How does an antibody grip a helical surface crowded with arginines? Each guanidinium group carries a positive charge that is costly to bury without a partner, while the hydrocarbon stems and neighbouring apolar residues offer surfaces for packing. This is the problem posed by a site on a DUF982 domain-containing protein from an unclassified Mesorhizobium.

Target: MDHAHAISLVTMARHAWLNGFPITADVYMRQALRCANRLRDGRYKRQIFVIRNKMRPRVAAALSPSPVGV

Starting antibody Fv: VH: QVQLQQWGAGLLKPSETLSLTCGVYGESISGYYWSWVRQPPGKRLEWIGEILPGTPGDYHPSLKSRVTISLDMSKNQFSLNLTSVTAADTAVYFCARELDDGTPSLGPWGQGTLVTVSS VL: DIQMTQSPSFVSASVGDRVTITCRASQGISKYLAWYQQKPGKAPKLVIYAASNLQSGVPSRFSGSGSGTEFTLTISSLQPEDFATYYCQHVAGGGSFGQGTKLEIK

Here is the predicted structure of the unmutated complex.
């Protein structure tokens, strides 16, 4: 419900990312998307989505050779 | 109190498309992540994917090429489509919602639907 | 890549016993872990979220602890309704489940 909270989550994601914790960074971005969605801020939601997508190859690599659910 | 009710065809032939629907009662579908999870007989639970309204779904890599999760905001429903099924897709399928506070855990669950793919 | 390994896979115990189930992650997941209880033919029910928080409506005899890679679920005094299969799940980036721990009556 609060833009400040969404910005804080993105900031925490950035710090986690820069410190070599891509999985933690992705969890923060997932929560930021949720927050922006509840605020109905379509532009900010798209910005968060784009940033998260750029992170995804490294997040996937951190999960490789993948926890494929079996 | 939110409730999830599932429905869809439970018997499929190889190569068909699995299609299940989850109806949400007692609250709006908007504002939450909605998930599908499956459990092959006698095996562990397997996360399929999730969707936040207004964004593309996020899917387990092993299923990503075959799976789509969709929402129907007017009916307050979300659905699972899994194409090109084989016997390996035989499982009980569950829909679920994230916790109220947004913790990524799965709180409310649907009742489950057994889907059998004949060989 | 984050594999969740539960131990033991099987517990035989009596009503009143204290039971501890362990879940180990192949890499650090902070506190992004949930515990579920599942009875045959039923959907799972959330017991513990964020490693140590008791879900609403779950009896206080259930508790969770741990962070990083090692997590435990403890039932302090088993009741007849606690005999079920228990699963852990990491909830960091999608979410793998452990293979389950079946808790049976001795």
């Amino acid at each position: 419900m609060d833009h400040a909270h969404a910005i804080s989550l993105v900031t925490m994601a950035r710090h986690a990312w820069l410190n070599g914790f891509p999985i933690t960074a992705d969890v923060y971005m997932r929560q930021a998307l949720r927050c922006a969605n509840r605020l109905r801020d379509g532009r900010y939601k798209r910005q968060i989505f784009v940033i998260r997508n750029k992170m995804r190859p490294r997040v996937a690599a951190a999960l490789s050779p993948s926890p494929v659910g079996v | 109190q939110v409730q999830l009710q599932q429905w869809g065809a439970g018997l499929l032939k190889p190569s068909e498309t699995l299609s299940l629907t989850c109806g949400v009662y007692g609250e709006s579908i908007s504002g939450y992540y909605w998930s599908w999870v499956r459990q092959p007989p006698g095996k562990r639970l397997e996360w399929i994917g999730e969707i936040l309204p207004g964004t593309p779904g996020d899917y387990h890599p092993s299923l990503k090429s075959r799976v789509t999760i969709s929402l129907d905001m007017s009916k307050n429903q979300f659905s699972l489509n899994l194409t090109s099924v084989t016997a390996a897709d035989t499982a009980v399928y569950f829909c679920a919602r994230e916790l109220d506070d947004g913790t990524p855990s799965l709180g409310p669950w649907g009742q489950g639907t057994l889907v059998t793919v004949s060989s | 890549d984050i594999q969740m390994t539960q131990s033991p896979s099987f517990v035989s115990a009596s009503v009143g016993d204290r039971v501890t189930i362990t879940c180990r992650a192949s890499q650090g997941i902070s506190k992004y872990l949930a515990w579920y209880q599942q009875k045959p033919g039923k959907a799972p029910k959330l017991v513990i979220y964020a490693a140590s928080n008791l879900q609403s409506g779950v009896p206080s005899r259930f508790s969770g602890s741990g962070s990083g890679t090692e997590f435990t679920l403890t039932i302090s005094s088993l009741q007849p309704e606690d005999f079920a299969t228990y699963y852990c799940q990491h909830v960091a980036g999608g979410g793998s489940f452990g293979q389950g721990t079946k808790l049976e009556i001795k």

Binder residues are marked HC (heavy chain) or LC (light chain), and unmarked residues belong to the target. Numbering runs sequentially along each chain. All structures and outcomes here are computed, not measured.

## Step 1: HC 52

The HC L52->F variant's predicted affinity decreases. In CDR-H2, leucine rests against L33, R34 and N37. Phenylalanine also reaches K45, but the pose shifts and HC Y33 loses its hydrogen bond to the R30 backbone. The ring seems too bulky, and the starting sequence remains the working design.

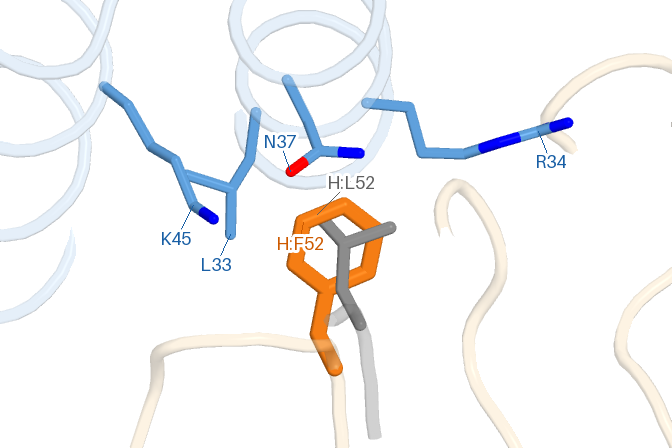
HC L52->F beside L33, R34, N37 and K45, with the old side chain gray, the new one orange and target residues blue. In every panel, a dashed line is a polar contact in that particular model; a bond that most other predictions lack is treated as absent in the text.

## Step 2: HC 58

If the binder takes on HC D58->Y, engagement will likely be impaired. This CDR-H2 aspartate forms salt bridges with R52 and R56, whereas tyrosine merely lies against R56. Packing apparently cannot replace charge pairing, so aspartate stays.

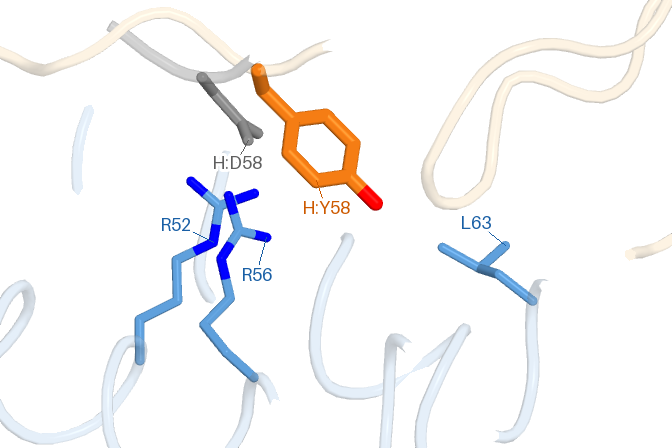
HC D58->Y with R52, R56 and L63.

## Step 3: LC 93

No effect on affinity is expected from LC G93->S. The CDR-L3 glycine grazes D26 and L63, while serine hydrogen-bonds to R56. That bond may only repay the cost of displacing water, and serine is not kept.

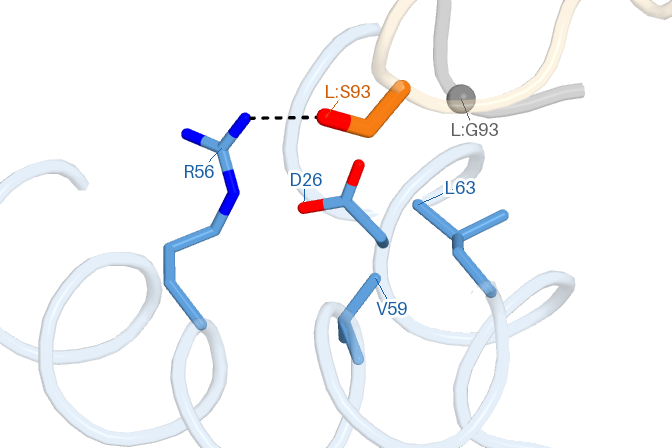
LC G93->S with D26, R56, V59 and L63.

## Step 4: HC 30

The HC S30->G variant's modelled affinity is maintained. Serine in CDR-H1 only brushes R40, and glycine makes no lasting contact, so there seems little to lose. The working design is unchanged.

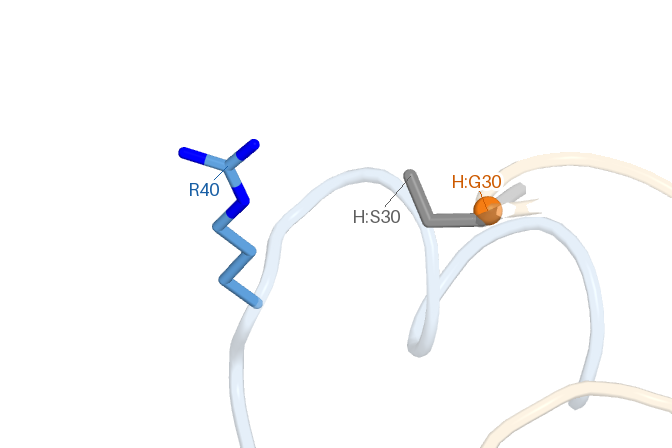
HC S30->G near R40.

## Step 5: HC 98

With HC E98->W, engagement will likely be severely impaired. The CDR-H3 glutamate pairs with the charges of R30 and R34. The variant cannot be placed reliably on the target, plausibly because a large neutral ring both crowds these arginines and removes their partner. Glutamate stays.

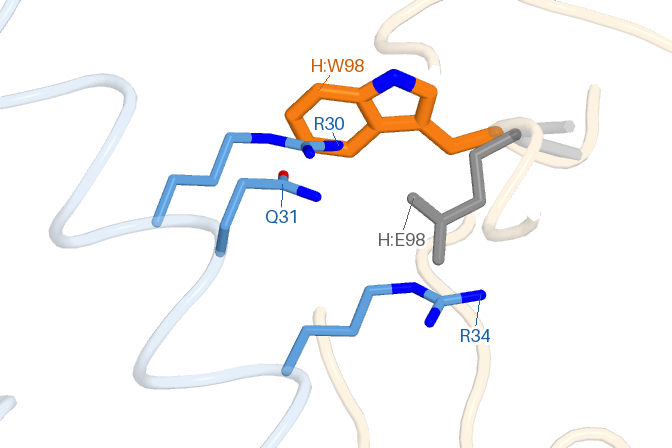
HC E98->W laid onto the earlier pose, with R30, Q31 and R34.

## Step 6: HC 52 and 56

The predicted effect of HC L52->F with HC P56->M is detrimental. Leucine normally covers L33, R34 and N37, and proline, also in CDR-H2, meets F49. The variant's pose is uncertain, and it is dropped. Phenylalanine is already unfavourable alone, so methionine's part is unknown.

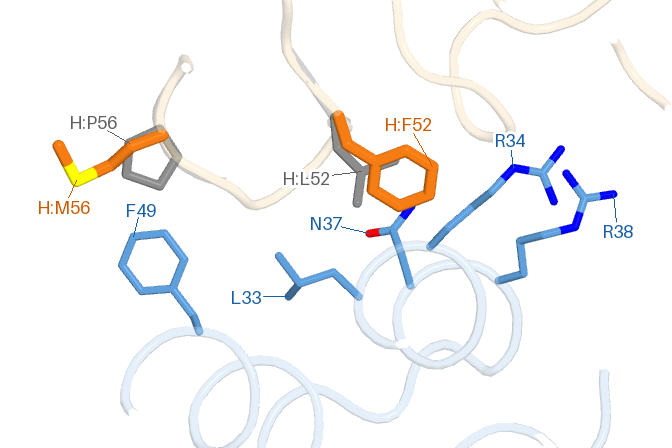
HC L52->F and HC P56->M laid onto the earlier pose, with L33, R34, N37 and F49.

## Step 7: LC 96

The LC S96->T variant's computed affinity is about the same. Neither side chain at this CDR-L3 position engages the target steadily, which probably explains the indifference to an added methyl group. Serine is retained.

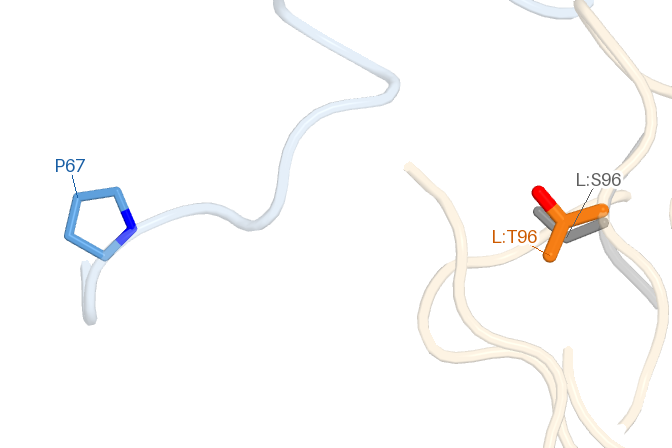
LC S96->T with P67.

## Step 8: HC 33 and 56

If the binder takes on HC Y33->F and HC P56->G, engagement will likely weaken. The CDR-H1 ring still lies on R30 and R34, but lacks the hydroxyl that bonds to the R30 backbone. Glycine gives up proline's contact with F49. Either loss could outweigh a new salt bridge from HC D100 to R38, and the pair is discarded.

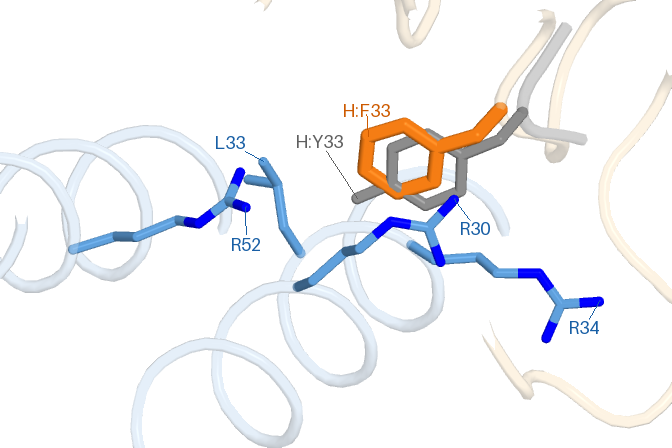
HC Y33->F with R30, L33, R34 and R52.

## Step 9: HC 53

No change in affinity is expected from HC P53->T. The CDR-H2 proline skims N37 and K45. Threonine hydrogen-bonds to N37 through its own backbone, while HC T55 loses contact with K45. Gain and loss may cancel, and proline stays.

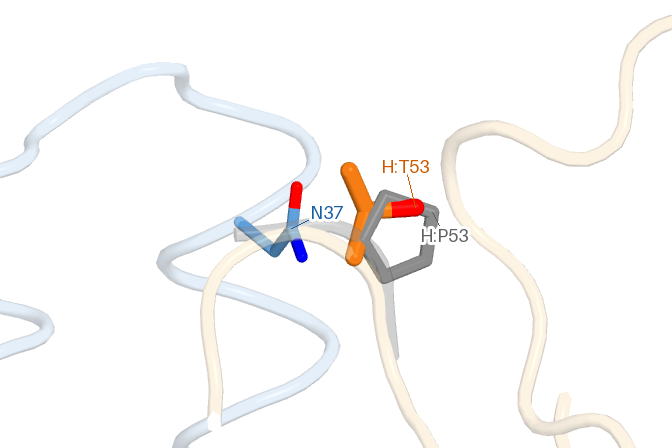
HC P53->T beside N37.

## Step 10: HC 30

The HC S30->Y variant's predicted affinity increases. Where serine scarcely reaches R40, tyrosine lies against both N37 and R40 and hydrogen-bonds to the N37 backbone. A long aromatic side chain with a polar tip appears to span a gap that serine cannot. This becomes the working design.

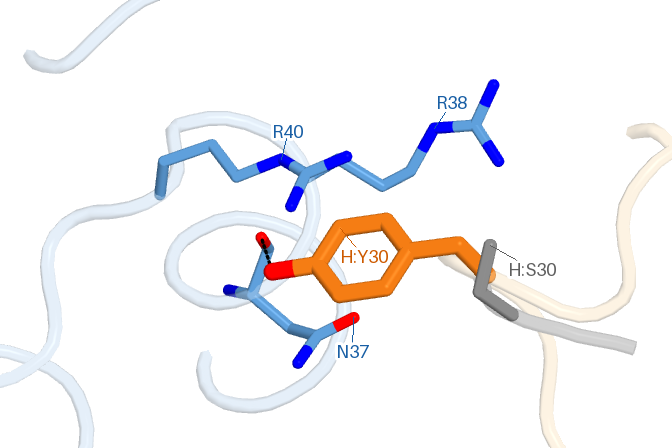
HC S30->Y with N37, R38 and R40.

## Step 11: HC 30 and 52

With HC Y30->R and HC L52->Y, engagement will likely be greatly impaired. The original residues together cover L33, R34, N37 and R40, but no dependable pose emerges for their replacements. Charge repulsion near R40 and crowding by another ring at HC 52 are both plausible causes. Neither substitution is kept.

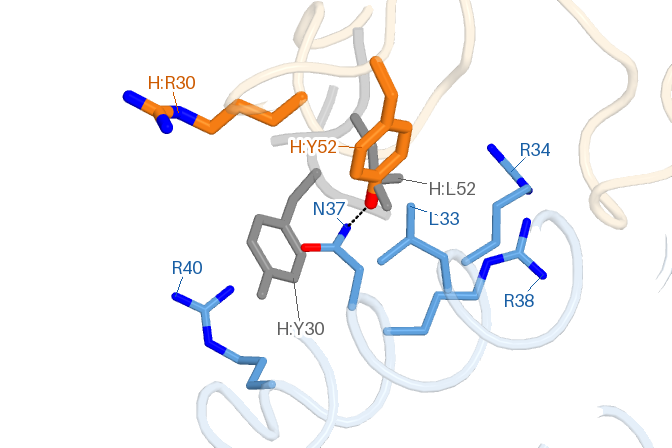
HC Y30->R and HC L52->Y with L33, R34, N37, R38 and R40.

## Step 12: LC 32

The computed effect of LC Y32->F on affinity is beneficial. Both rings sit against T24 and V27 from CDR-L1, so the contacts do not explain the gain. Perhaps a ring without a hydroxyl is easier to bury here. Phenylalanine enters the working design.

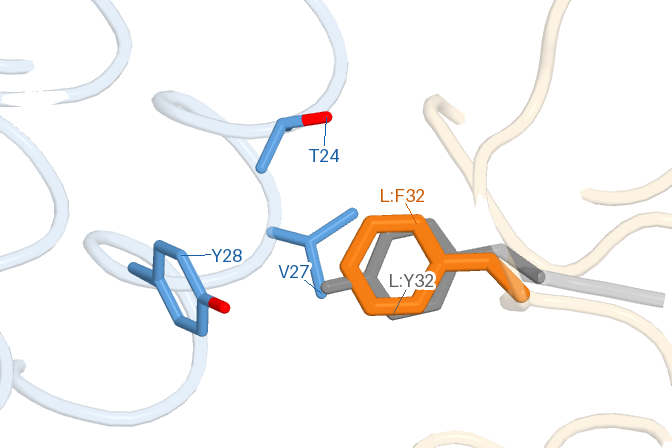
LC Y32->F with T24, V27 and Y28.

## Step 13: HC 30

The HC Y30->V variant's modelled affinity falls. Valine keeps neither tyrosine's packing against N37 and R40 nor its hydrogen bond. Hydrophobicity without reach appears insufficient, and tyrosine stays.

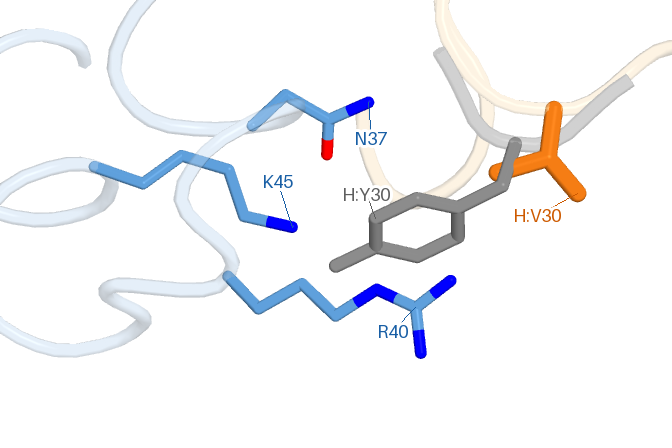
HC Y30->V with N37, R40 and K45.

## Step 14: HC 58 and 102

If the binder takes on HC D58->G and HC G102->F, engagement will likely suffer badly. The first removes the carboxylate serving R52 and R56. The second adds a ring where the CDR-H3 backbone approaches closely enough to hydrogen-bond to Q31. With no trustworthy pose, lost charge pairing and crowding remain conjectures. Both substitutions are dropped.

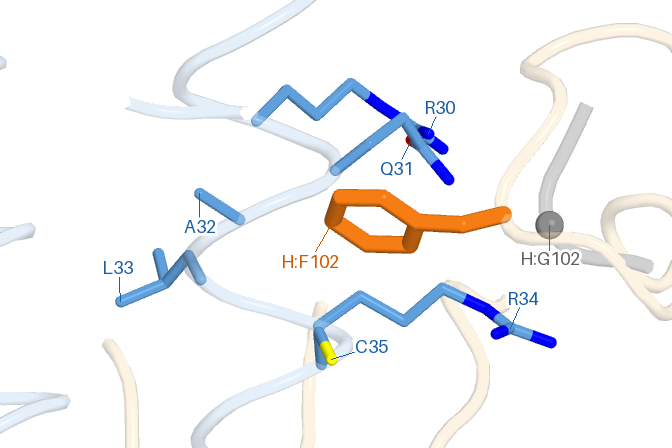
HC G102->F laid onto the earlier pose, with target residues R30 through C35.

## Step 15: HC 31 and 55, LC 30 and 93

Together, HC G31->D, HC T55->L, LC S30->G and LC G93->Y have a beneficial predicted effect. In CDR-H1, aspartate keeps glycine's backbone bond to R38 and adds a salt bridge with R40. In CDR-H2, leucine extends threonine's contact with F49 to L33 and K45. LC Y93 spreads over R56, V59, A60 and L63, where glycine only grazes L63, and LC G30 gives up a faint CDR-L1 contact with T24.

Elsewhere, HC D100 gains a salt bridge with R38, while HC Y30 loses its bond to the N37 backbone. Added charge pairing and apolar burial probably help, though no single substitution can be credited. All four join the working design.

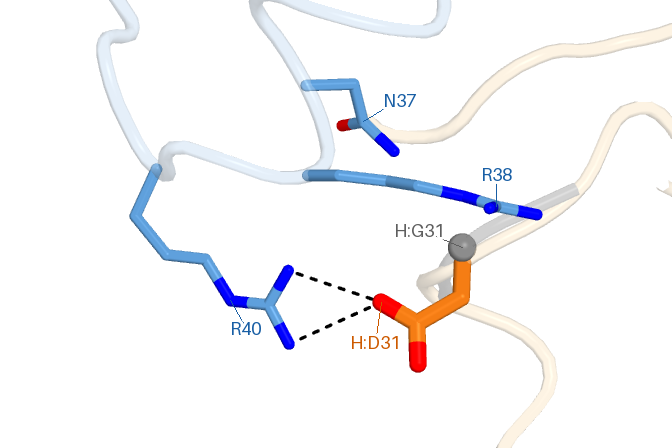
HC G31->D with N37, R38 and R40.

## Step 16: HC 104 and LC 95

With HC P104->T and LC G95->P, predicted affinity increases. The CDR-H3 proline rests on V27 and R30, whereas threonine hardly meets R30, and CDR-L3 position 95 has no stable contact before or after. These contacts do not explain the gain, which may come from altered loop shape. Among other rearrangements, the HC D31 backbone switches its bond from R38 to R34, HC L52 regains R34, and the HC P53 backbone bonds to N37. Both substitutions are kept.

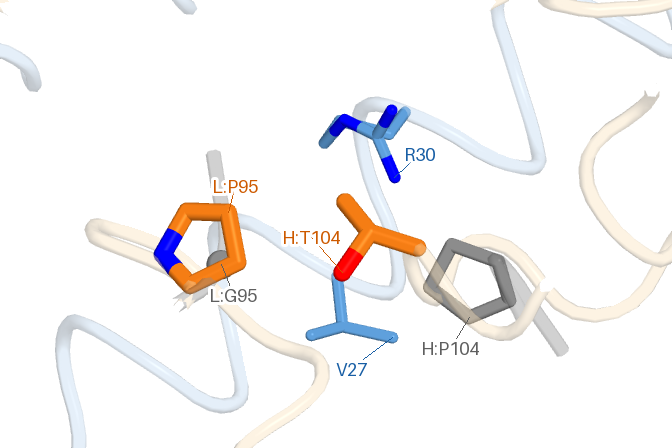
HC P104->T and LC G95->P with V27 and R30.

## What the site asks of a binder

The design from step 16 is the best overall. Its modelled interface is confident, and its predicted binding is far better than that of the starting Fv.

Final design: VH: QVQLQQWGAGLLKPSETLSLTCGVYGESIYDYYWSWVRQPPGKRLEWIGEILPGLPGDYHPSLKSRVTISLDMSKNQFSLNLTSVTAADTAVYFCARELDDGTTSLGPWGQGTLVTVSS VL: DIQMTQSPSFVSASVGDRVTITCRASQGIGKFLAWYQQKPGKAPKLVIYAASNLQSGVPSRFSGSGSGTEFTLTISSLQPEDFATYYCQHVAYGPSFGQGTKLEIK

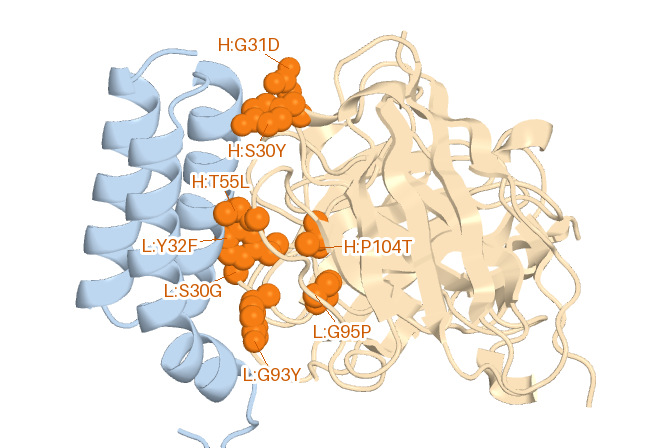
The final complex, with the target pale blue, the binder pale orange and side chains that differ from the start as orange spheres.

The predictions favour carboxylates facing the arginines: HC E50 and HC E98 at R30, and HC D58 at R52 and R56. Around these charges they favour fitted packing, with tyrosine at HC 30 reaching N37 and R40, leucine at HC 52 against L33, R34 and N37, and phenylalanine at LC 32 over T24 and V27.

Other preferences rest on combined substitutions and are less certain. They include retaining HC Y33, HC P56 and HC G102, and adding an acid at HC 31, an aliphatic side chain at HC 55 and an aromatic one at LC 93. HC T104 and LC P95 are supported only as a pair.

The predictions argue against replacing the acids at HC 58 or HC 98 with neutral residues, placing a ring at HC 52, or shortening HC Y30. More tentatively, they disfavour positive charge at HC 30 and bulk at HC 102.